Side chain swaps in a minibinder against an OmpR/PhoB-type domain

The surface this binder covers is made mostly of loops, with a few neighbouring strand and helix residues. It belongs to an OmpR/PhoB-type domain-containing protein from Alteromonadales, and a 65-residue minibinder meets it with two helices. Every structure and binding outcome here is computed, and none is measured.

Target sequence: MYKIGDYIFNTKLAQIECPMGKCYELTSTPFALLTFLVENNDRLVNKRELILKVWKHEVSDSSINKMISELRSIFGDTAKDSRYIATRRKLGYRLVADVHPIEEHISHESPPLKSIINCSS

Starting binder sequence: SLEALSERQLERILRRLMIIGRRLARRGSPRDNAMFDRLEPIFHEIMRTLERKERARRAAGLPNQ

Folding the sequences together gives this model.
Amino acid sequence: MYKIGDYIFNTKLAQIECPMGKCYELTSTPFALLTFLVENNDRLVNKRELILKVWKHEVSDSSINKMISELRSIFGDTAKDSRYIATRRKLGYRLVADVHPIEEHISHESPPLKSIINCSS
Amino acid sequence: SLEALSERQLERILRRLMIIGRRLARRGSPRDNAMFDRLEPIFHEIMRTLERKERARRAAGLPNQ
Repeated sequence: MYKIGDYIFNTKLAQIECPMGKCYELTSTPFALLTFLVENNDRLVNKRELILKVWKHEVSDSSINKMISELRSIFGDTAKDSRYIATRRKLGYRLVADVHPIEEHISHESPPLKSIINCSS
Repeated sequence: SLEALSERQLERILRRLMIIGRRLARRGSPRDNAMFDRLEPIFHEIMRTLERKERARRAAGLPNQ
């Protein structure tokens, strides 16, 4: 798992927990995109890299922009005042929030699945 | 008006919103979800305001307020 700013990214469940406690389930493409941004949060990644590593087939620039916008919406982020995902025109994207690996913790020792279900409600 | 609040006041409001949000998400009725959806943009605006104040304070070398 990763802490991304005030959010928790669960890579085993493909979920993001917001600080207000709601969980968002990620489908395969946004999950792969966020994972790649987390793994490369020390540098900009360009659109060509995203096509090769995330989509693994040709896609339009608008498809990439839409997916970045989807992640921004989950983080409550904006391109103009980015707290999570920065865009550098012609250079690419970077996850600029603080990223720390965290250990998976059973904070409620009885129902681990209920903790996940509560996040998805 | 959020700019008029101190970092401590903004942090206090955020903590209260986190408590309320977790309760709404756990209960999950249509009414609870609608309330959560109304509160979440407010939470994000307060978070952005707090971050701007913290950034300005660090740039000026001032202690946390």

One part of the site runs from target Cys18 to Tyr24 and includes the Pro19 and Met20 loop. Another includes target Asp6, Tyr7, Gly76, Asp81 and Arg83. Each trial modifies the baseline, the best design so far, and is compared with it.

Q: Do Phe36Ala and Glu40Phe together do anything to binding at all?

A: Yes, they are predicted to weaken it, so the starting design remains the baseline. On the binder's second helix, Phe36 rests against target Met20 and Lys22, while Glu40 lies against Met20 and hydrogen bonds to target Tyr24. The variant cannot be placed reliably. Losing either the ring at 36 or the hydrogen bond at 40 could account for the decline.

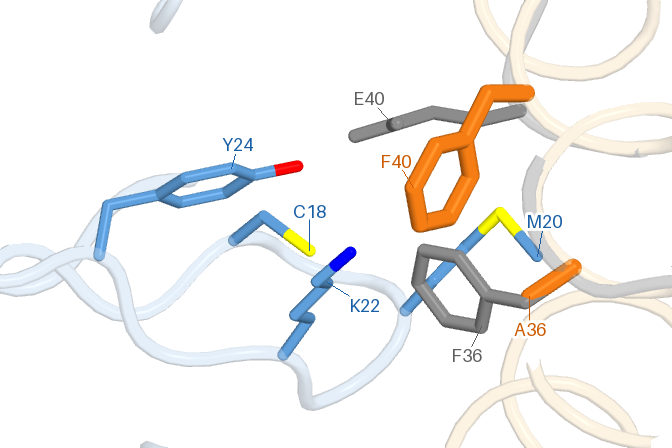
Phe36Ala and Glu40Phe are overlaid on the baseline pose near target Met20, Lys22 and Tyr24, with old side chains gray, new ones orange and target residues blue. Only one of the repeated predictions is pictured each time, with dashes for its possible hydrogen bonds; the text goes by what most predictions agree on, which may be fewer bonds.

Q: Do Glu11Arg and Ala25Val leave binding better or worse than the baseline?

A: Far better in the prediction, and both swaps carry forward. Both sit on the first helix, where position 11 has no lasting target contact before or after. Ala25 only grazes target Gly21, whereas Val25 settles against target Gly21 and Lys22. Valine's extra methyl groups plausibly fill a gap, though this trial alone cannot divide the credit.

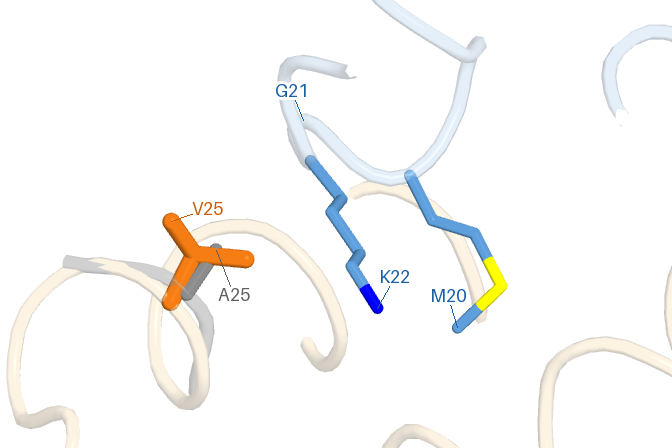
Ala25Val is shown by target Met20, Gly21 and Lys22, with the old binder overlaid on the new pose.

Q: In the computational model, do Glu40Leu and Phe43Leu tighten or loosen the complex?

A: They loosen it greatly and are dropped. Leu40 only brushes target Met20 and Tyr24 and cannot make glutamate's hydrogen bond. Further along the second helix, Phe43 covers target Pro19 and Met20, but Leu43 reaches only Met20. The binder shifts, bringing its Arg22 and Val25 against Met20 while losing the backbone hydrogen bond between Arg22 and that residue. The new packing apparently cannot repay these losses.

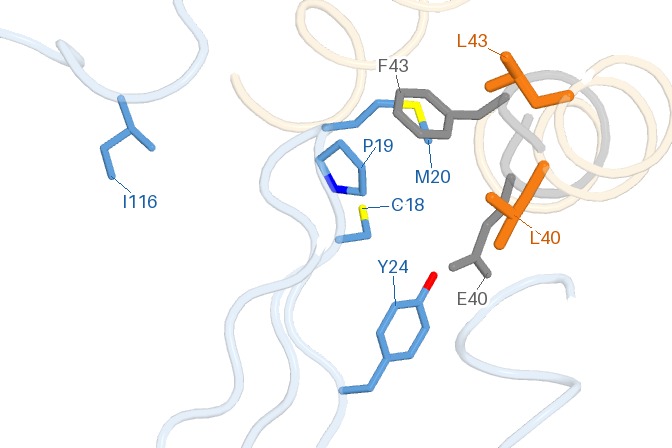
Glu40Leu and Phe43Leu appear with target Pro19, Met20 and Tyr24.

Q: Is the version with His44Gln and Glu51Asp a better binder than the baseline?

A: No, it is predicted to be much poorer, and the baseline stands. On the second helix, His44 lies against target Gly76. Binder Glu51 packs against target Arg83 and forms a salt bridge with it, while sitting near the like charge of target Asp6. Glutamine lacks histidine's flat ring and aspartate shortens the acid's reach, but without a dependable model of this complex, neither can be singled out.

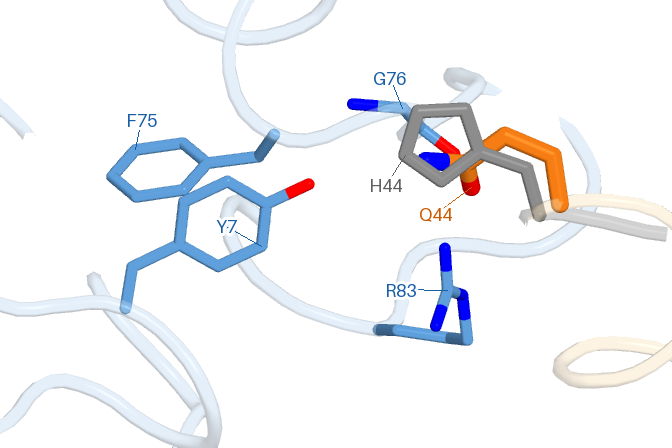
His44Gln is overlaid on the baseline pose near target Tyr7, Gly76 and Arg83.

Q: Do Glu40Val and His44Leu have any effect on binding?

A: Yes, they sharply weaken predicted binding, and neither is kept. The variant finds no convincing position on the target. Both new side chains are branched hydrocarbons, which may be poor substitutes for Glu40's hydrogen bond to target Tyr24 and His44's fit against target Gly76.

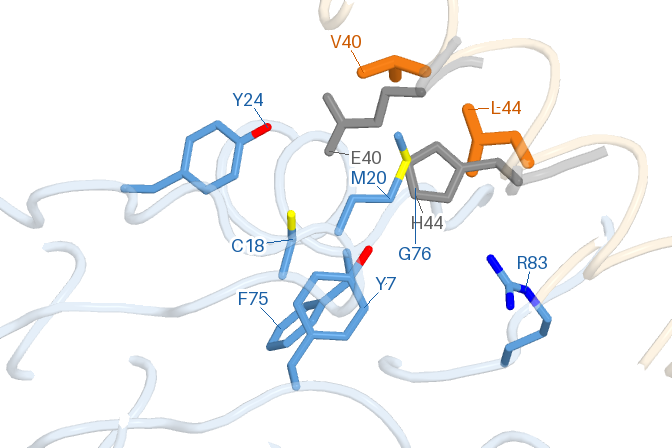
Glu40Val and His44Leu are overlaid on the baseline pose near target Met20, Tyr24 and Gly76.

Q: Tell me whether Arg15Leu and Arg22Lys leave binding better or worse.

A: Better, as modelled, and both join the baseline. On the first helix, position 15 makes no steady target contact in either form. Binder position 22 keeps its hydrogen bond to target Met20, which runs backbone to backbone and so does not require arginine. These contacts do not explain the gain.

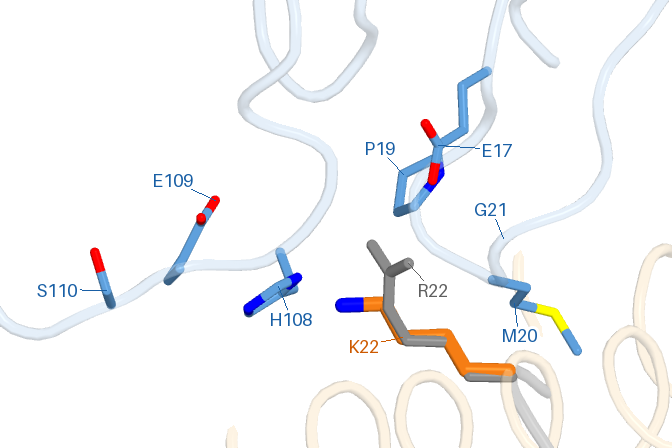
Arg22Lys appears with target Glu17, Pro19, Met20 and Gly21.

Q: Does Met47Gln tighten or loosen the modelled complex?

A: Neither; predicted binding is about the same, and Met47 stays. This second-helix methionine leans on target Arg83, whereas glutamine hydrogen bonds to target Asp6. A packing contact seems to be traded for a polar one of similar worth.

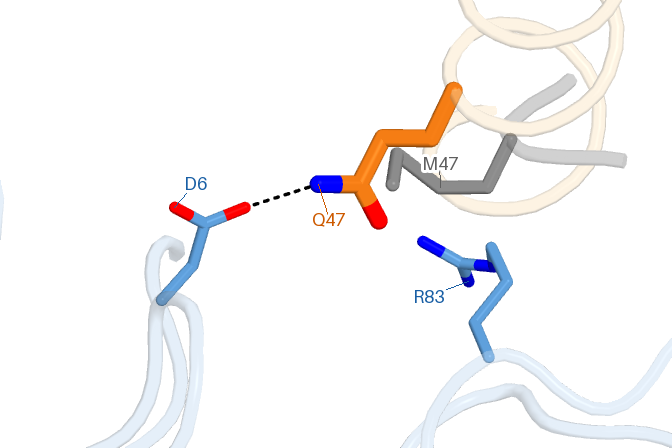
Met47Gln appears with target Asp6 and Arg83.

Q: Could you help me check whether Met18Phe with Lys22Leu makes a better binder?

A: It makes a far poorer one by prediction, so both are set aside. In the baseline, first-helix Met18 rests on target Pro19, and binder Lys22 bonds to the backbone of target Met20. The variant's placement is uncertain. A rigid ring might crowd Pro19, or leucine might suit position 22 less than a long, positive side chain does.

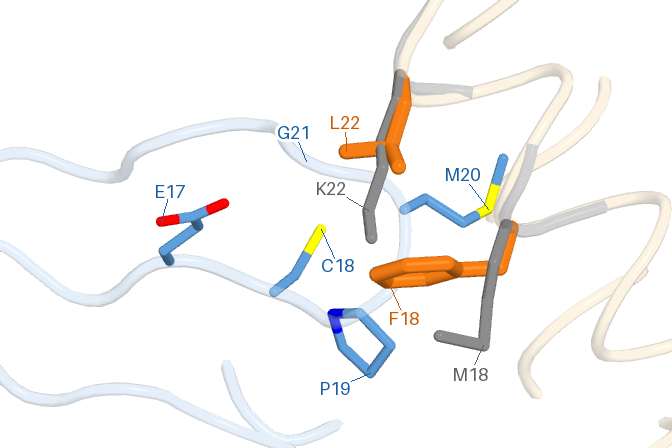
Met18Phe and Lys22Leu are overlaid on the baseline pose near target Glu17, Pro19 and Met20.

Q: Does Val25Ala do anything to binding?

A: Yes, it greatly weakens computed binding, so Val25 stays. Alanine still meets target Lys22 but gives up Gly21. New contacts from binder Arg11 to target Ile116 and from binder Lys22 to target Ser110 do not compensate. This reversal isolates valine's contribution and suggests that covering Gly21, which has no side chain to shield its backbone, matters.

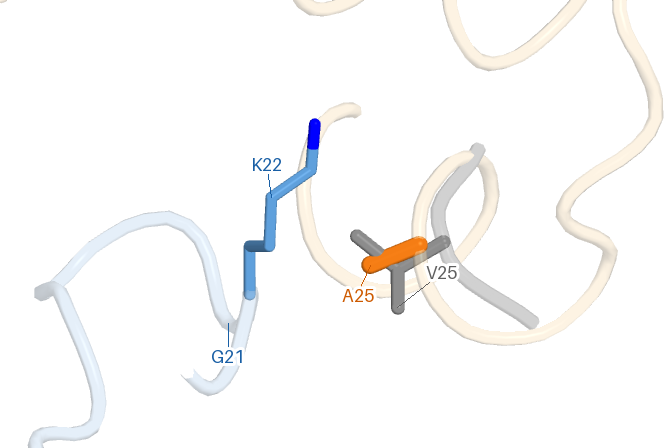
Val25Ala is shown by target Gly21 and Lys22, with the old binder overlaid on the new pose.

Q: Does Val25Leu leave binding better or worse than the baseline?

A: Far worse in the prediction, and valine is retained. Valine's fit against target Gly21 and Lys22 gives way to a complex with no trustworthy arrangement. With alanine also disfavored, the likely lesson is one of size and shape: alanine falls short, while leucine projects too far.

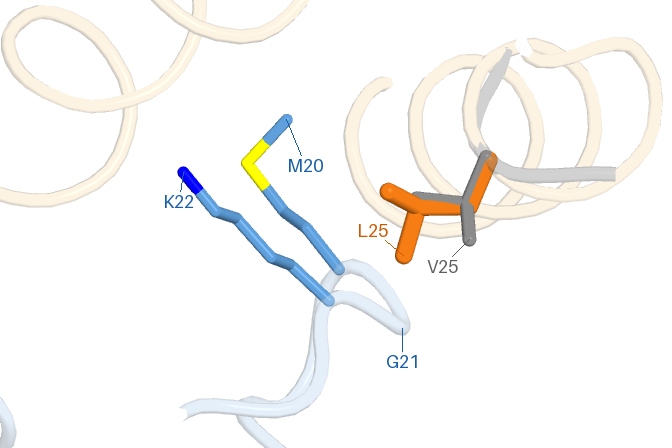
Val25Leu is overlaid on the baseline pose near target Met20, Gly21 and Lys22.

Q: In the model, do Leu39Lys and His44Ile tighten or loosen the complex?

A: They loosen it severely, and the baseline holds. Second-helix Leu39 only skims target Met20, and His44 sits on target Gly76; their replacements cannot be located with confidence. Another poor result without His44 suggests that it matters, although a new charge near the nonpolar Met20 could also hurt.

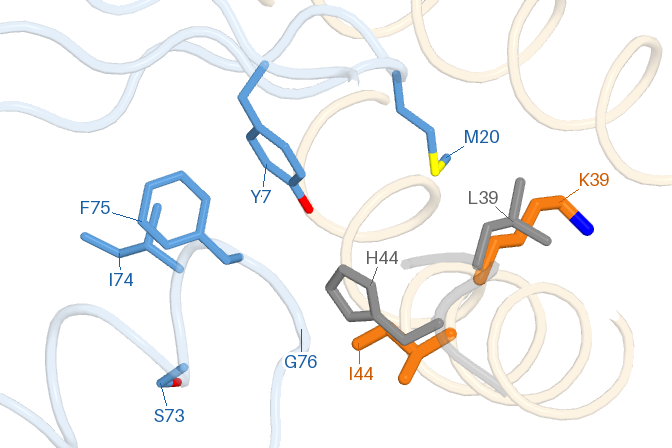
Leu39Lys and His44Ile are overlaid on the baseline pose near target Tyr7, Met20 and Gly76.

Q: Is the Met18Lys version a better binder than the baseline?

A: No, they are predicted to be on par, and Met18 stays. Both side chains lie against target Pro19. Lysine's flexible hydrocarbon stem can probably stand in for methionine there.

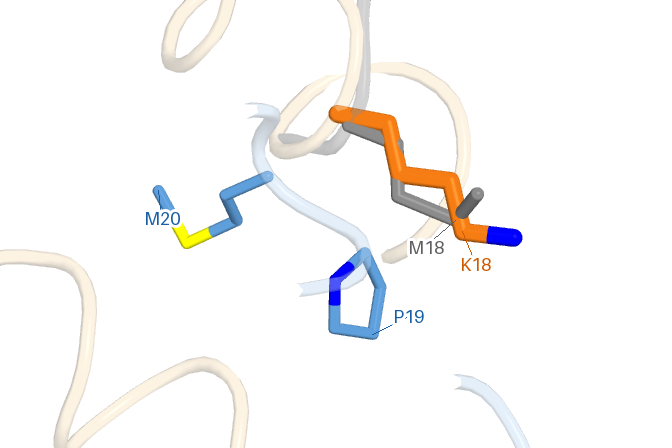
Met18Lys appears with target Pro19 and Met20.

Q: Do Leu39Phe and Glu51Gln change binding at all?

A: Yes, they weaken it in the model and are not kept. Phe39, like leucine, hardly reaches target Met20. Gln51 stays against target Arg83, with a hydrogen bond replacing the salt bridge, and the binder shifts. Either swap could be responsible, so this does not show that the salt bridge is needed.

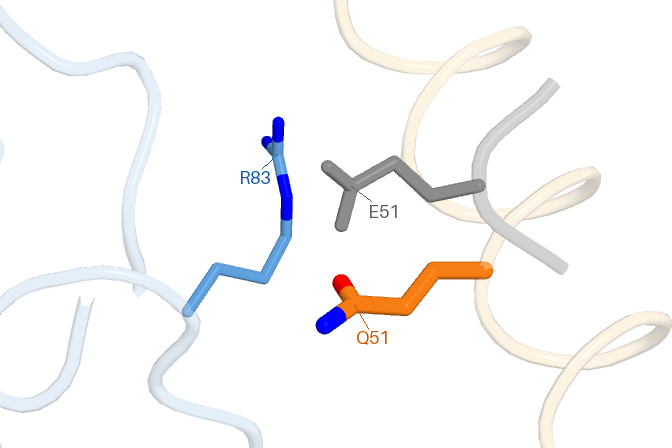
Glu51Gln appears with target Arg83.

Q: Is binding better or worse with His44Tyr and Met47Trp?

A: Far worse, as computed, and the baseline is unchanged. His44 and Met47 lie against target Gly76 and Arg83 respectively, and the variant has no reliable bound structure. Two larger aromatic side chains, a helical turn apart, may be more than this surface can accommodate.

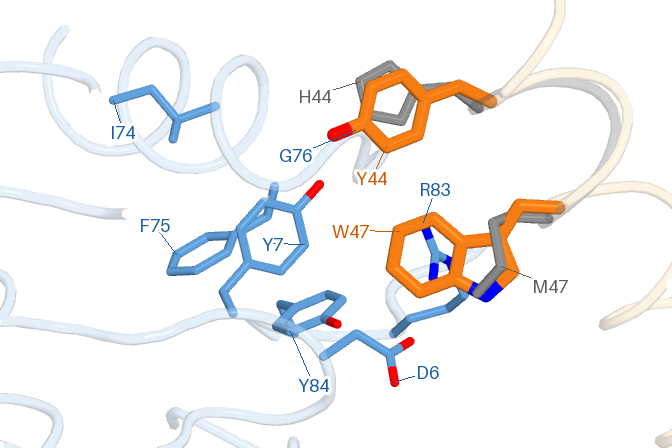
His44Tyr and Met47Trp are overlaid on the baseline pose near target Tyr7, Gly76 and Arg83.

Q: Does Gly21Met in the binder tighten or loosen the modelled complex?

A: It loosens the modelled complex greatly, so glycine stays. This first-helix glycine lightly touches target Met20, and the variant yields no clear placement. Glycine probably leaves room for the target's loop, room that a long side chain would take away.

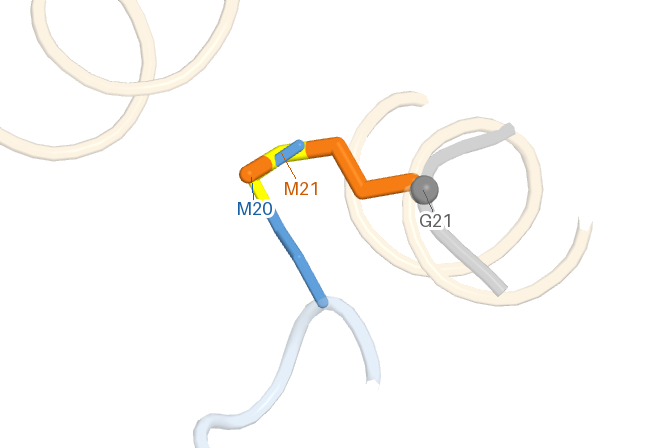
Binder Gly21Met is overlaid on the baseline pose near target Met20.

Q: Would you check whether the Glu51Ala version is a better binder than the baseline?

A: It is predicted to be the better binder, and it becomes the baseline. Alanine gives up the salt bridge and nearly all contact with target Arg83, but the binder shifts and its His44 gains a hydrogen bond to target Tyr7. A small, helix-favoring residue may permit a better seating. Aspartate and glutamine here come only with other swaps, so their own effects remain unknown.

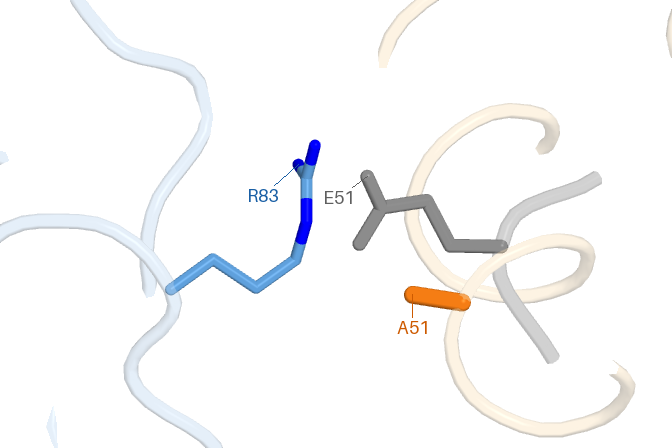
Glu51Ala appears with target Arg83.

The best design overall carries Glu11Arg, Arg15Leu, Arg22Lys, Ala25Val and Glu51Ala. It is predicted to bind far better than the start, with a confidently modelled interface.

Final binder sequence: SLEALSERQLRRILLRLMIIGKRLVRRGSPRDNAMFDRLEPIFHEIMRTLARKERARRAAGLPNQ

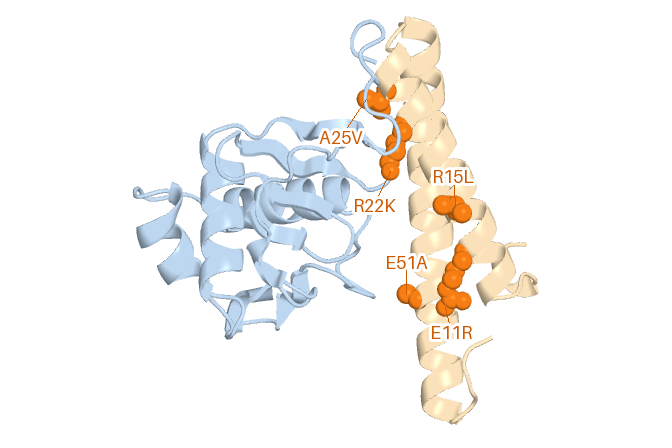
The whole final complex shows the target in pale blue and the binder in pale orange, with side chains that differ from the start as orange spheres.

The predictions favor a close fit around target Pro19 to Lys22. On the binder's first helix, that means valine at 25, glycine at 21, a flexible methionine or lysine at 18, and a backbone hydrogen bond from 22 to target Met20. On the second, Phe36 and Phe43 flank Met20, Asp37 pairs with target Lys22, and Glu40 bonds to target Tyr24.

Further along, the favored design places His44 against target Tyr7 and Gly76, bonds Arg48 to the Gly76 backbone, and pairs Arg55 with target Asp81. Binder position 47 accepts methionine or glutamine, and 51 does better with alanine than with glutamate. Support for binder positions 36, 40, 43 and 44 comes from paired swaps, while 37, 48 and 55 are untested.

The predictions argue against a long side chain at binder position 21 and against alanine or leucine at 25. Less certainly, they disfavor hydrophobic replacements for Glu40, losing the rings at 36 and 43, replacing His44, and bulky aromatics at 18 or 47.